The surface this nanobody covers is mostly β-strands and their neighboring loops, where charged side chains lie among hydrophobic ones. It belongs to a DUF503 domain-containing protein from an uncultured Anaerococcus species.

Target: MKCIGRVCIYIYSLEIMVRIYDSFSLKDKRKTVKSILDYARFNLNVSAAEVGDQDMINLAGLAFVVVTSDNSLGKSILAKIIRKIETNYQVEIIEEYMERLV

Starting nanobody: QVKLQESGGGLVQPGESLTLSCAVSVRGVRIVSLGWYRQAPGKQREMVASIRSGGRTNYLDSVKGRFTVSRDNTKNTVKLQMNSLKPEDTAIYYCNAISVERLRGSQYWGQGTQVTVSS

The predicted pose of the binder on its target:
């Protein structure tokens, strides 16, 4: 926890490994990954990137970071990404790790 | 090192069942997902069923209720029980494993086993 006067900040991260069922090329993978990252960036105001060294066209490592002044809000925002992926994409989350960094 | 060897394929009639088995040999990596893909002539390889290390399963919509994936950790095998087989299930079936380290994913494949459902 890091405080500036009476205001405290919280930083949460989410790291996931996803399997993309309908990816048959790097171009297919990039479309799906871009869509997921753009959802996080533009709908949730979350910093997002594809990460890791992946040697397959149907796997992607994704990372997300959010800053808030409310301890519970960061987890809630990142959980929306998980729900969006599970409900709107032909994608399986095979590993996930959420952590408070600050 | 990951080695996968499928068995149990064959020729069957519509409505019949088959059990595919995959012997799994793993050294030096953590496997987070095991499963089955299939590929019919002229078609893309597609995921049929998967089982994660925690036991959660996932299935292709067209096989839900007919196919069951299971893992036997004591025998280091993953199985696919295929019931109510249809001609459209005809394909080469591949055992698949995924390992993950520090957000690096690696995928491993068996040689495949042919399943043919006569029309």
């Amino acid at each position: 926890m890091k405080c500036i006067g009476r205001v405290c900040i919280y930083i949460y991260s989410l790291e996931i490994m996803v399997r993309i069922y309908d990816s048959f090329s790097l171009k297919d993978k990039r479309k799906t990954v871009k869509s997921i990252l753009d959802y996080a960036r533009f709908n949730l105001n979350v910093s997002a990137a594809e990460v890791g060294d992946q040697d397959m066209i149907n796997l992607a490592g994704l990372a997300f970071v959010v800053v808030t002044s409310d301890n519970s809000l960061g987890k809630s925002i990142l959980a929306k990404i998980i729900r969006k992926i599970e409900t709107n994409y032909q994608v399986e989350i095979i590993e996930e790790y959420m952590e408070r960094l600050v | 090192q990951v080695k996968l060897q499928e068995s149990g394929g064959g020729l069957v009639q519509p409505g019949e069942s088959l059990t595919l088995s995959c012997a799994v040999s793993v050294r030096g990596v953590r496997i987070v997902s095991l499963g089955w893909y299939r590929q019919a002539p002229g078609k893309q390889r597609e995921m049929v069923a998967s089982i994660r290390s925690g036991g959660r399963t996932n299935y292709l919509d067209s096989v839900k209720g007919r196919f069951t994936v299971s893992r036997d950790n004591t025998k280091n095998t993953v199985k696919l029980q295929m019931n109510s087989l249809k001609p459209e299930d005809t394909a080469i079936y591949y055992c698949n494993a995924i390992s993950v380290e520090r957000l690096r994913g690696s995928q491993y494949w068996g040689q495949g086993t042919q399943v043919t459902v006569s029309s």

Every structure and binding change here is a computer prediction, not a measurement. Numbering runs sequentially along each chain, without an antibody scheme. All mutations are in the binder, and each variant is compared with the working design, the best so far.

## Variant 1

What happens with tyrosine in place of Arg30 and phenylalanine in place of Val32? Both original CDR1 residues touch target Glu95, the arginine through a salt bridge.

Prediction: The variant scores below the starting design, with no reliable pose. Lost charge pairing or added bulk could be responsible.

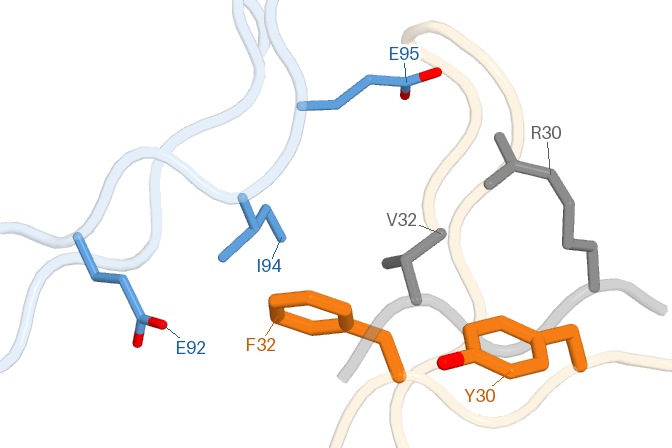
Tyr30 and Phe32 near target Glu92, Ile94 and Glu95, with old side chains gray, new ones orange and target residues blue. Each close-up shows one of several predicted models, with close polar atoms joined by dashes; the text goes by what most predictions agree on, which may be fewer bonds.

## Variant 2

How about histidine in place of Val32 and tyrosine in place of Gln107? The valine rests on target Glu95; the glutamine touches target Met56 and hydrogen-bonds to Asn58.

Prediction: Binding is computed to be weaker, and placement is uncertain. Either ring may be too large.

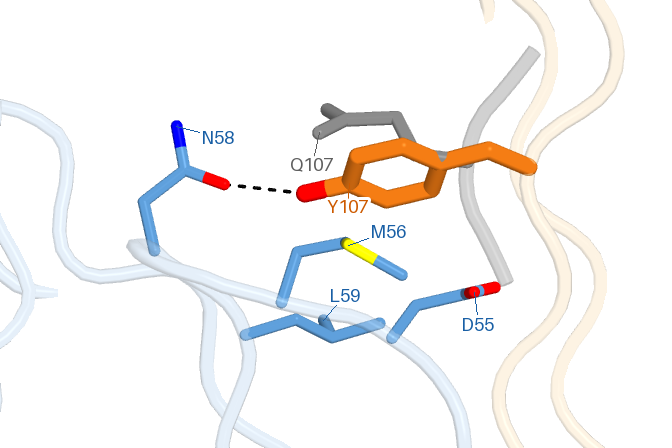
Tyr107 near target Met56, Asn58 and Leu59.

## Variant 3

What about alanine in place of Val32 and serine in place of Arg52? Val32 touches target Glu95, while Arg52 engages target Glu92, Ile94 and the Ile93 backbone.

Prediction: The pair is computed to be favorable and becomes the working design. Ala32 still touches Glu95, and Ser52 only grazes Ile94. Binder Ser33 now reaches Glu92 and Ile94, perhaps compensating for the lost salt bridge.

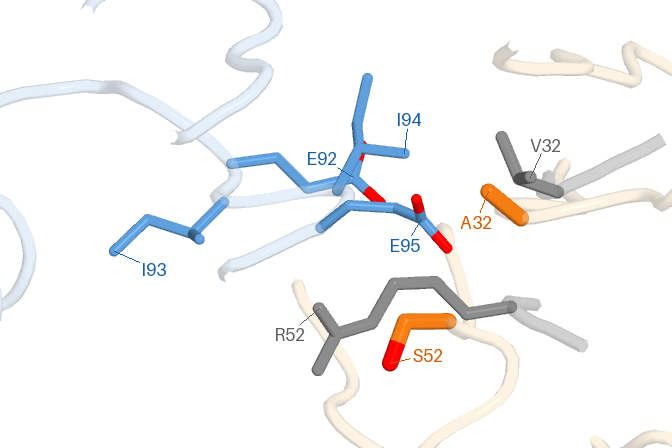
Ser52 and Ala32 beside target Glu92 through Glu95.

## Variant 4

What follows from glycine in place of both Ala32 and Ser33, with isoleucine in place of Val100? On the target, Ala32 touches Glu95, Ser33 meets Arg19, Glu92 and Ile94, and Val100 lies against Met17 and Glu95.

Prediction: This scores below the working design, without a dependable pose. Adjacent glycines may loosen CDR1.

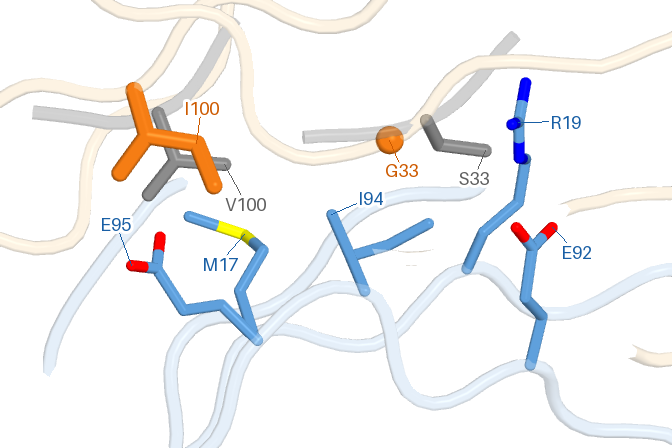
Ile100 and Gly33 near target Met17, Arg19 and Glu95.

## Variant 5

What about arginine in place of Ser52, serine in place of Asn58, valine in place of Ile98 and alanine in place of Gly105? The outgoing residues meet, respectively, target Ile94 (barely), Tyr21 and Glu92, Arg19 and Ile94, and Asp53.

Prediction: Binding is computed to be stronger, and all four carry forward. Arg52 recovers its Glu92 salt bridge and Ser58 hydrogen-bonds to Tyr21, while Val98 touches target Leu59 and Ala105 target Met17. Restored charge pairing and new nonpolar contacts may both contribute.

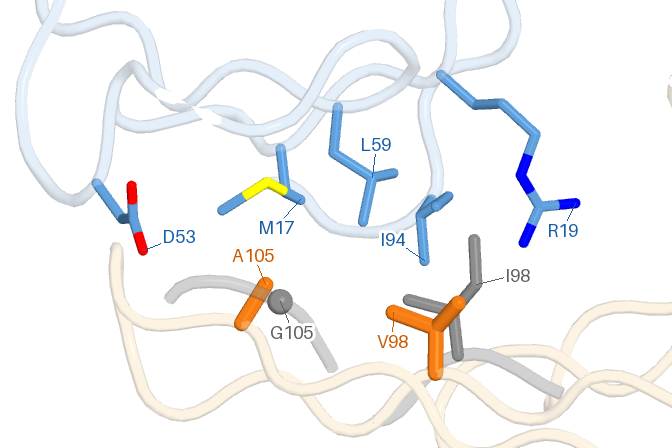
Val98 and Ala105 among target Met17, Arg19, Leu59 and Ile94.

## Variant 6

How does the binder fare with proline in place of Ala32, asparagine in place of Ser50 and tyrosine in place of Leu103? Ala32 touches target Glu95, Ser50 hydrogen-bonds to target Glu92, and Leu103 sits against target Glu15, Val51 and Gly61.

Prediction: The combination is predicted to be severely damaging, leaving no trustworthy pose. Proline might distort CDR1, or tyrosine might crowd leucine's niche.

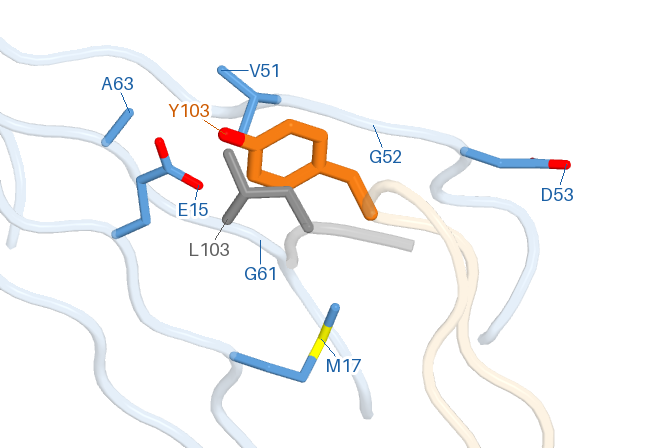
Tyr103 near target Glu15, Val51 and Gly61.

## Variant 7

What about alanine in place of Ser33, tyrosine in place of Arg102 and leucine in place of Arg104? Ser33 hydrogen-bonds to target Arg19, Arg102 pairs with target Glu15 and touches Tyr97, and Arg104 brushes target Met17.

Prediction: The variant scores above the working design and replaces it. Tyr102 hydrogen-bonds to Glu15 and lies against both it and Tyr97, so a polar ring plausibly suits this mixed patch. Leu104 touches target Gly52, and Ala33 hardly reaches Arg19.

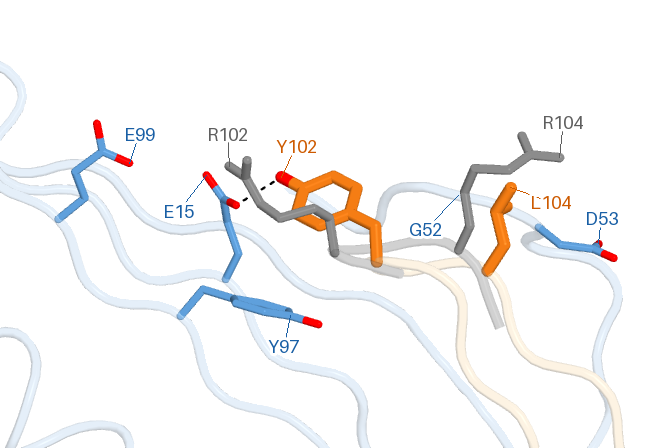
Tyr102 and Leu104 with target Glu15, Gly52 and Tyr97.

## Variant 8

What comes of aspartate in place of Gly54 and leucine in place of Val100? The glycine has no lasting target contact; the valine now touches only target Glu95.

Prediction: Both are kept, as together they are predicted to be advantageous. Leu100 spans Glu95 and target Met17, probably helped by its length. Asp54 makes no steady contact, though nearby binder Arg56 gains a salt bridge to target Glu96.

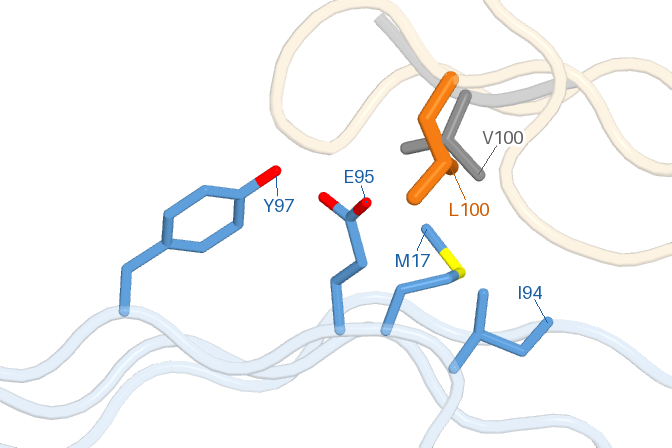
Leu100 with target Met17, Ile94, Glu95 and Tyr97.

## Variant 9

What about leucine in place of Ser50, isoleucine in place of Leu100 and glycine in place of Gln107? On the target, Ser50 hydrogen-bonds to Glu92, Leu100 touches Met17 and Glu95, and Gln107 hydrogen-bonds to Arg19 and Asn58.

Prediction: Binding is computed to be much weaker, in a different pose. Leu50 skims target Ile94, and the other two lose steady contact. The missing hydrogen bonds may have anchored the earlier orientation.

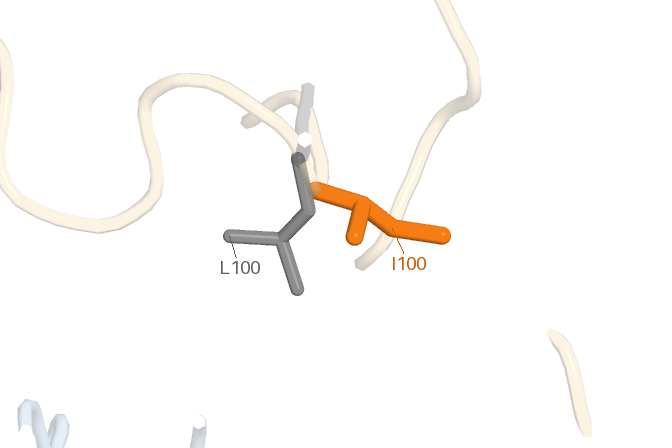
Ile100, with the previous binder overlaid on the new pose and no target residue close enough to draw.

## Variant 10

What happens with leucine in place of Arg30, tyrosine in place of Arg56 and phenylalanine in place of Leu100? The arginines pair with target Glu95 and Glu96, respectively; Leu100 touches target Met17 and Glu95.

Prediction: This scores far below the working design and cannot be placed reliably. Removing two positive charges beside an acidic strand is a likely cause.

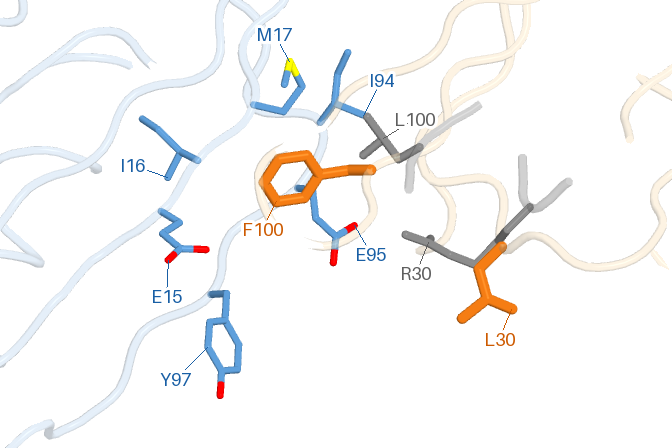
Phe100 and Leu30 near target Met17, Glu95 and Tyr97.

## Variant 11

How about phenylalanine in place of Val29, valine in place of both Arg52 and Leu100, and asparagine in place of Tyr102? Val29 has no steady contact. The others engage target Glu92 through Ile94, Met17 and Glu95, and Glu15 and Tyr97, respectively.

Prediction: The set is computed to be unfavorable. Both new valines preserve packing, but Phe29 and Asn102 make no lasting contact. Losing Arg52's salt bridge and Tyr102's ring may explain the decline.

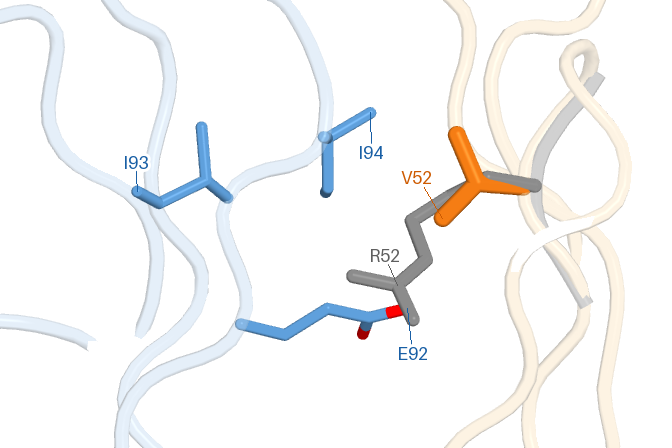
Val52 beside target Glu92, Ile93 and Ile94.

## Variant 12

What about glycine in place of Ala33, serine in place of Arg52, leucine in place of Arg56 and glutamate in place of Gln107? Ala33 grazes target Arg19 and Ile94, the arginines pair with target Glu92 and Glu96, and Gln107 hydrogen-bonds to target Arg19 and Asn58.

Prediction: Binding is computed to be far weaker, with no credible pose. Ser52 appeared in an earlier improvement, so the combined shift toward negative charge is a likelier explanation than that mutation alone.

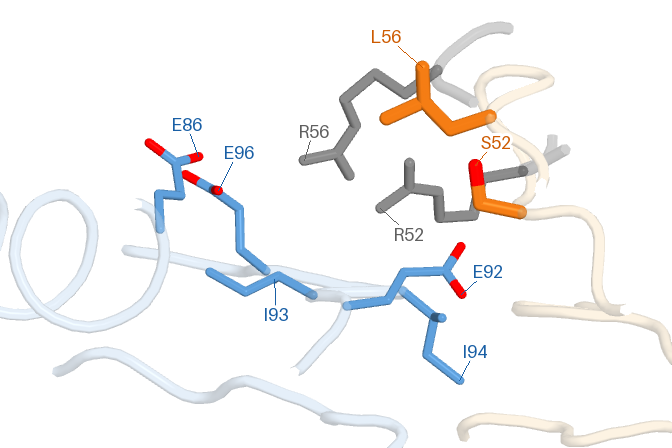
Ser52 and Leu56 near target Glu86, Glu92 and Glu96.

## Variant 13

What follows from valine in place of both Ala32 and Ser58, isoleucine in place of Arg52 and asparagine in place of Tyr102? On the target, Ala32 touches Glu95, Ser58 hydrogen-bonds to Tyr21 and Glu92, Arg52 pairs with Glu92, and Tyr102 engages Glu15 and Tyr97.

Prediction: The mutations are predicted to be strongly damaging. Val32 shifts to target Ile94, and Asn102 loses contact. Ile52 and Val58 still touch Glu92 but cannot hydrogen-bond through their side chains, probably a poor trade beside a carboxylate.

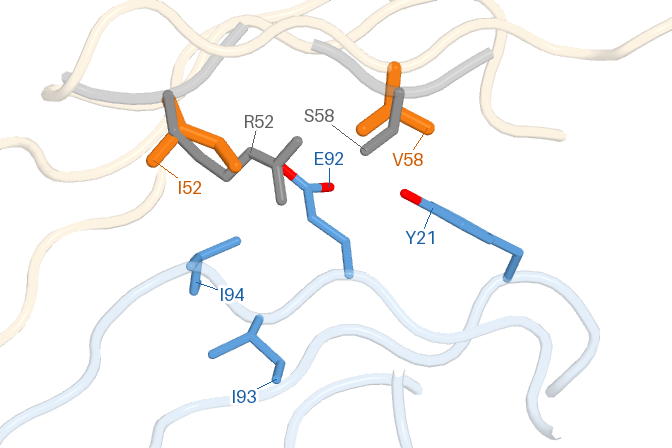
Ile52 and Val58 with target Tyr21, Glu92 and Ile94.

## Variant 14

What about histidine in place of Arg30, proline in place of Ser58, glutamate in place of Leu100 and tryptophan in place of Tyr102? The originals meet, respectively, target Glu95, Tyr21 and Glu92, Met17 and Glu95, and Glu15 and Tyr97.

Prediction: The variant scores far below the working design, and its pose is unresolved. Among several possible causes, Glu100 could repel Glu95.

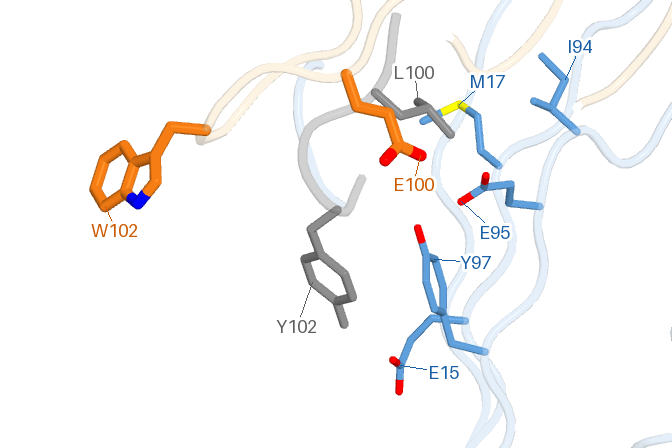
Glu100 and Trp102, overlaid on the earlier pose, near target Glu15, Met17, Glu95 and Tyr97.

## Variant 15

How do tyrosine in place of Leu104 and tryptophan in place of Ala105 fare? The leucine skims target Gly52 and Asp53; the alanine nestles against target Met17 and Met56.

Prediction: The pair is computed to be highly unfavorable, with no convincing placement. Tryptophan may overfill the space by the methionines.

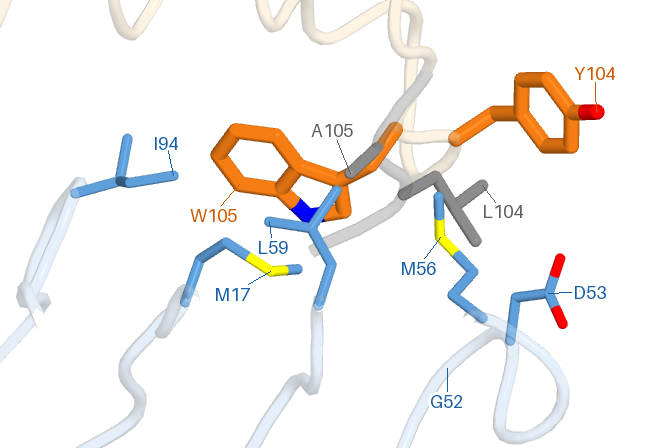
Trp105 and Tyr104, overlaid on the earlier pose, near target Met17, Gly52, Asp53 and Met56.

## Variant 16

What about tyrosine in place of Arg52, leucine in place of Tyr102 and tryptophan in place of Gln107? The originals make polar contacts with target Glu92, Glu15, and Arg19 and Asn58, respectively.

Prediction: Binding is computed to be much weaker, and no firm pose emerges. Disturbing three polar anchors together probably costs too much.

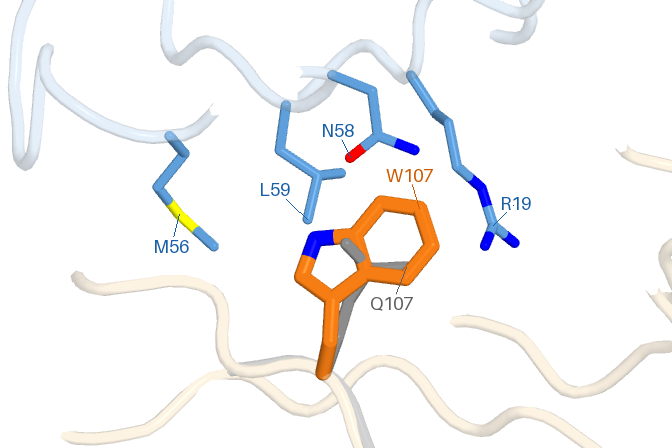
Trp107, overlaid on the earlier pose, near target Arg19, Met56, Asn58 and Leu59.

## Variant 17

What happens with isoleucine in place of Val98 and arginine in place of Tyr102? Val98 touches target Ile94; Tyr102 packs and hydrogen-bonds with target Glu15 and Tyr97.

Prediction: This scores below the working design. Ile98 adds target Leu59 and Arg102 forms a salt bridge with Glu15, but binder Arg56 loses its bonds to target Ile93 and Glu96. The new contacts apparently do not make up for those losses and the missing ring.

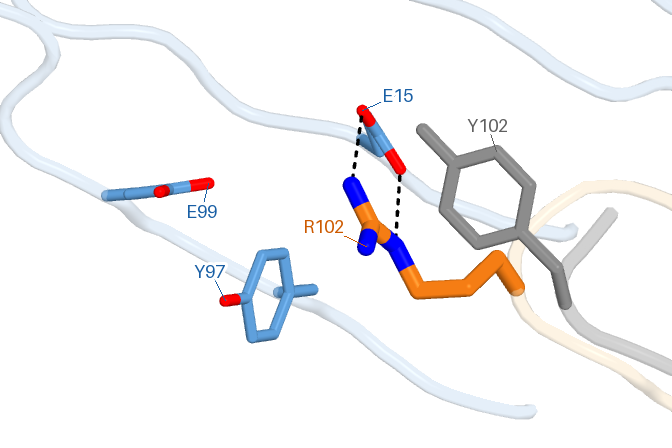
Arg102 with target Glu15, Tyr97 and Glu99.

## What the target wants

The best design is variant 8, carrying forward variants 3, 5 and 7, with Arg52 restored along the way. Its predicted binding is far stronger than the starting nanobody's, and confidence in the interface is moderate.

Final nanobody: QVKLQESGGGLVQPGESLTLSCAVSVRGVRIAALGWYRQAPGKQREMVASIRSDGRTSYLDSVKGRFTVSRDNTKNTVKLQMNSLKPEDTAIYYCNAVSLEYLLASQYWGQGTQVTVSS

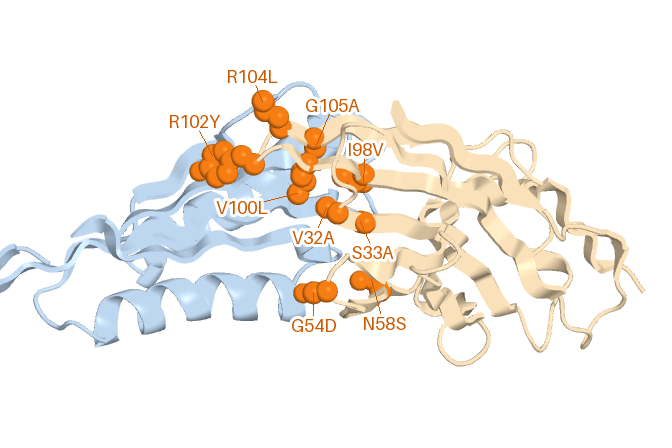
The final complex, with the target pale blue, the binder pale orange and side chains that differ from the start as orange spheres.

Mutations always came in groups, so individual roles are inferred. The predictions favor binder arginines at 30, 52 and 56 facing target Glu95, Glu92 and Glu96, although one improvement managed without Arg52. They also favor small hydrogen-bonding serines at 50 and 58 beside target Glu92, and glutamine at 107 for target Arg19 and Asn58. In the framework, Tyr37 bonds to that same pair, while Gln44 and Met47 cover target Phe24 and Tyr21.

In CDR3, the predictions favor tyrosine at 102 against target Glu15 and Tyr97, valine at 98 on target Ile94, and leucines at 100 and 103 with alanine at 105 around target Met17. They argue against bulky rings at 32, 103, 105 and 107, against glycine or proline at 32, and against stripping polar or positive side chains from the region facing the acidic strand.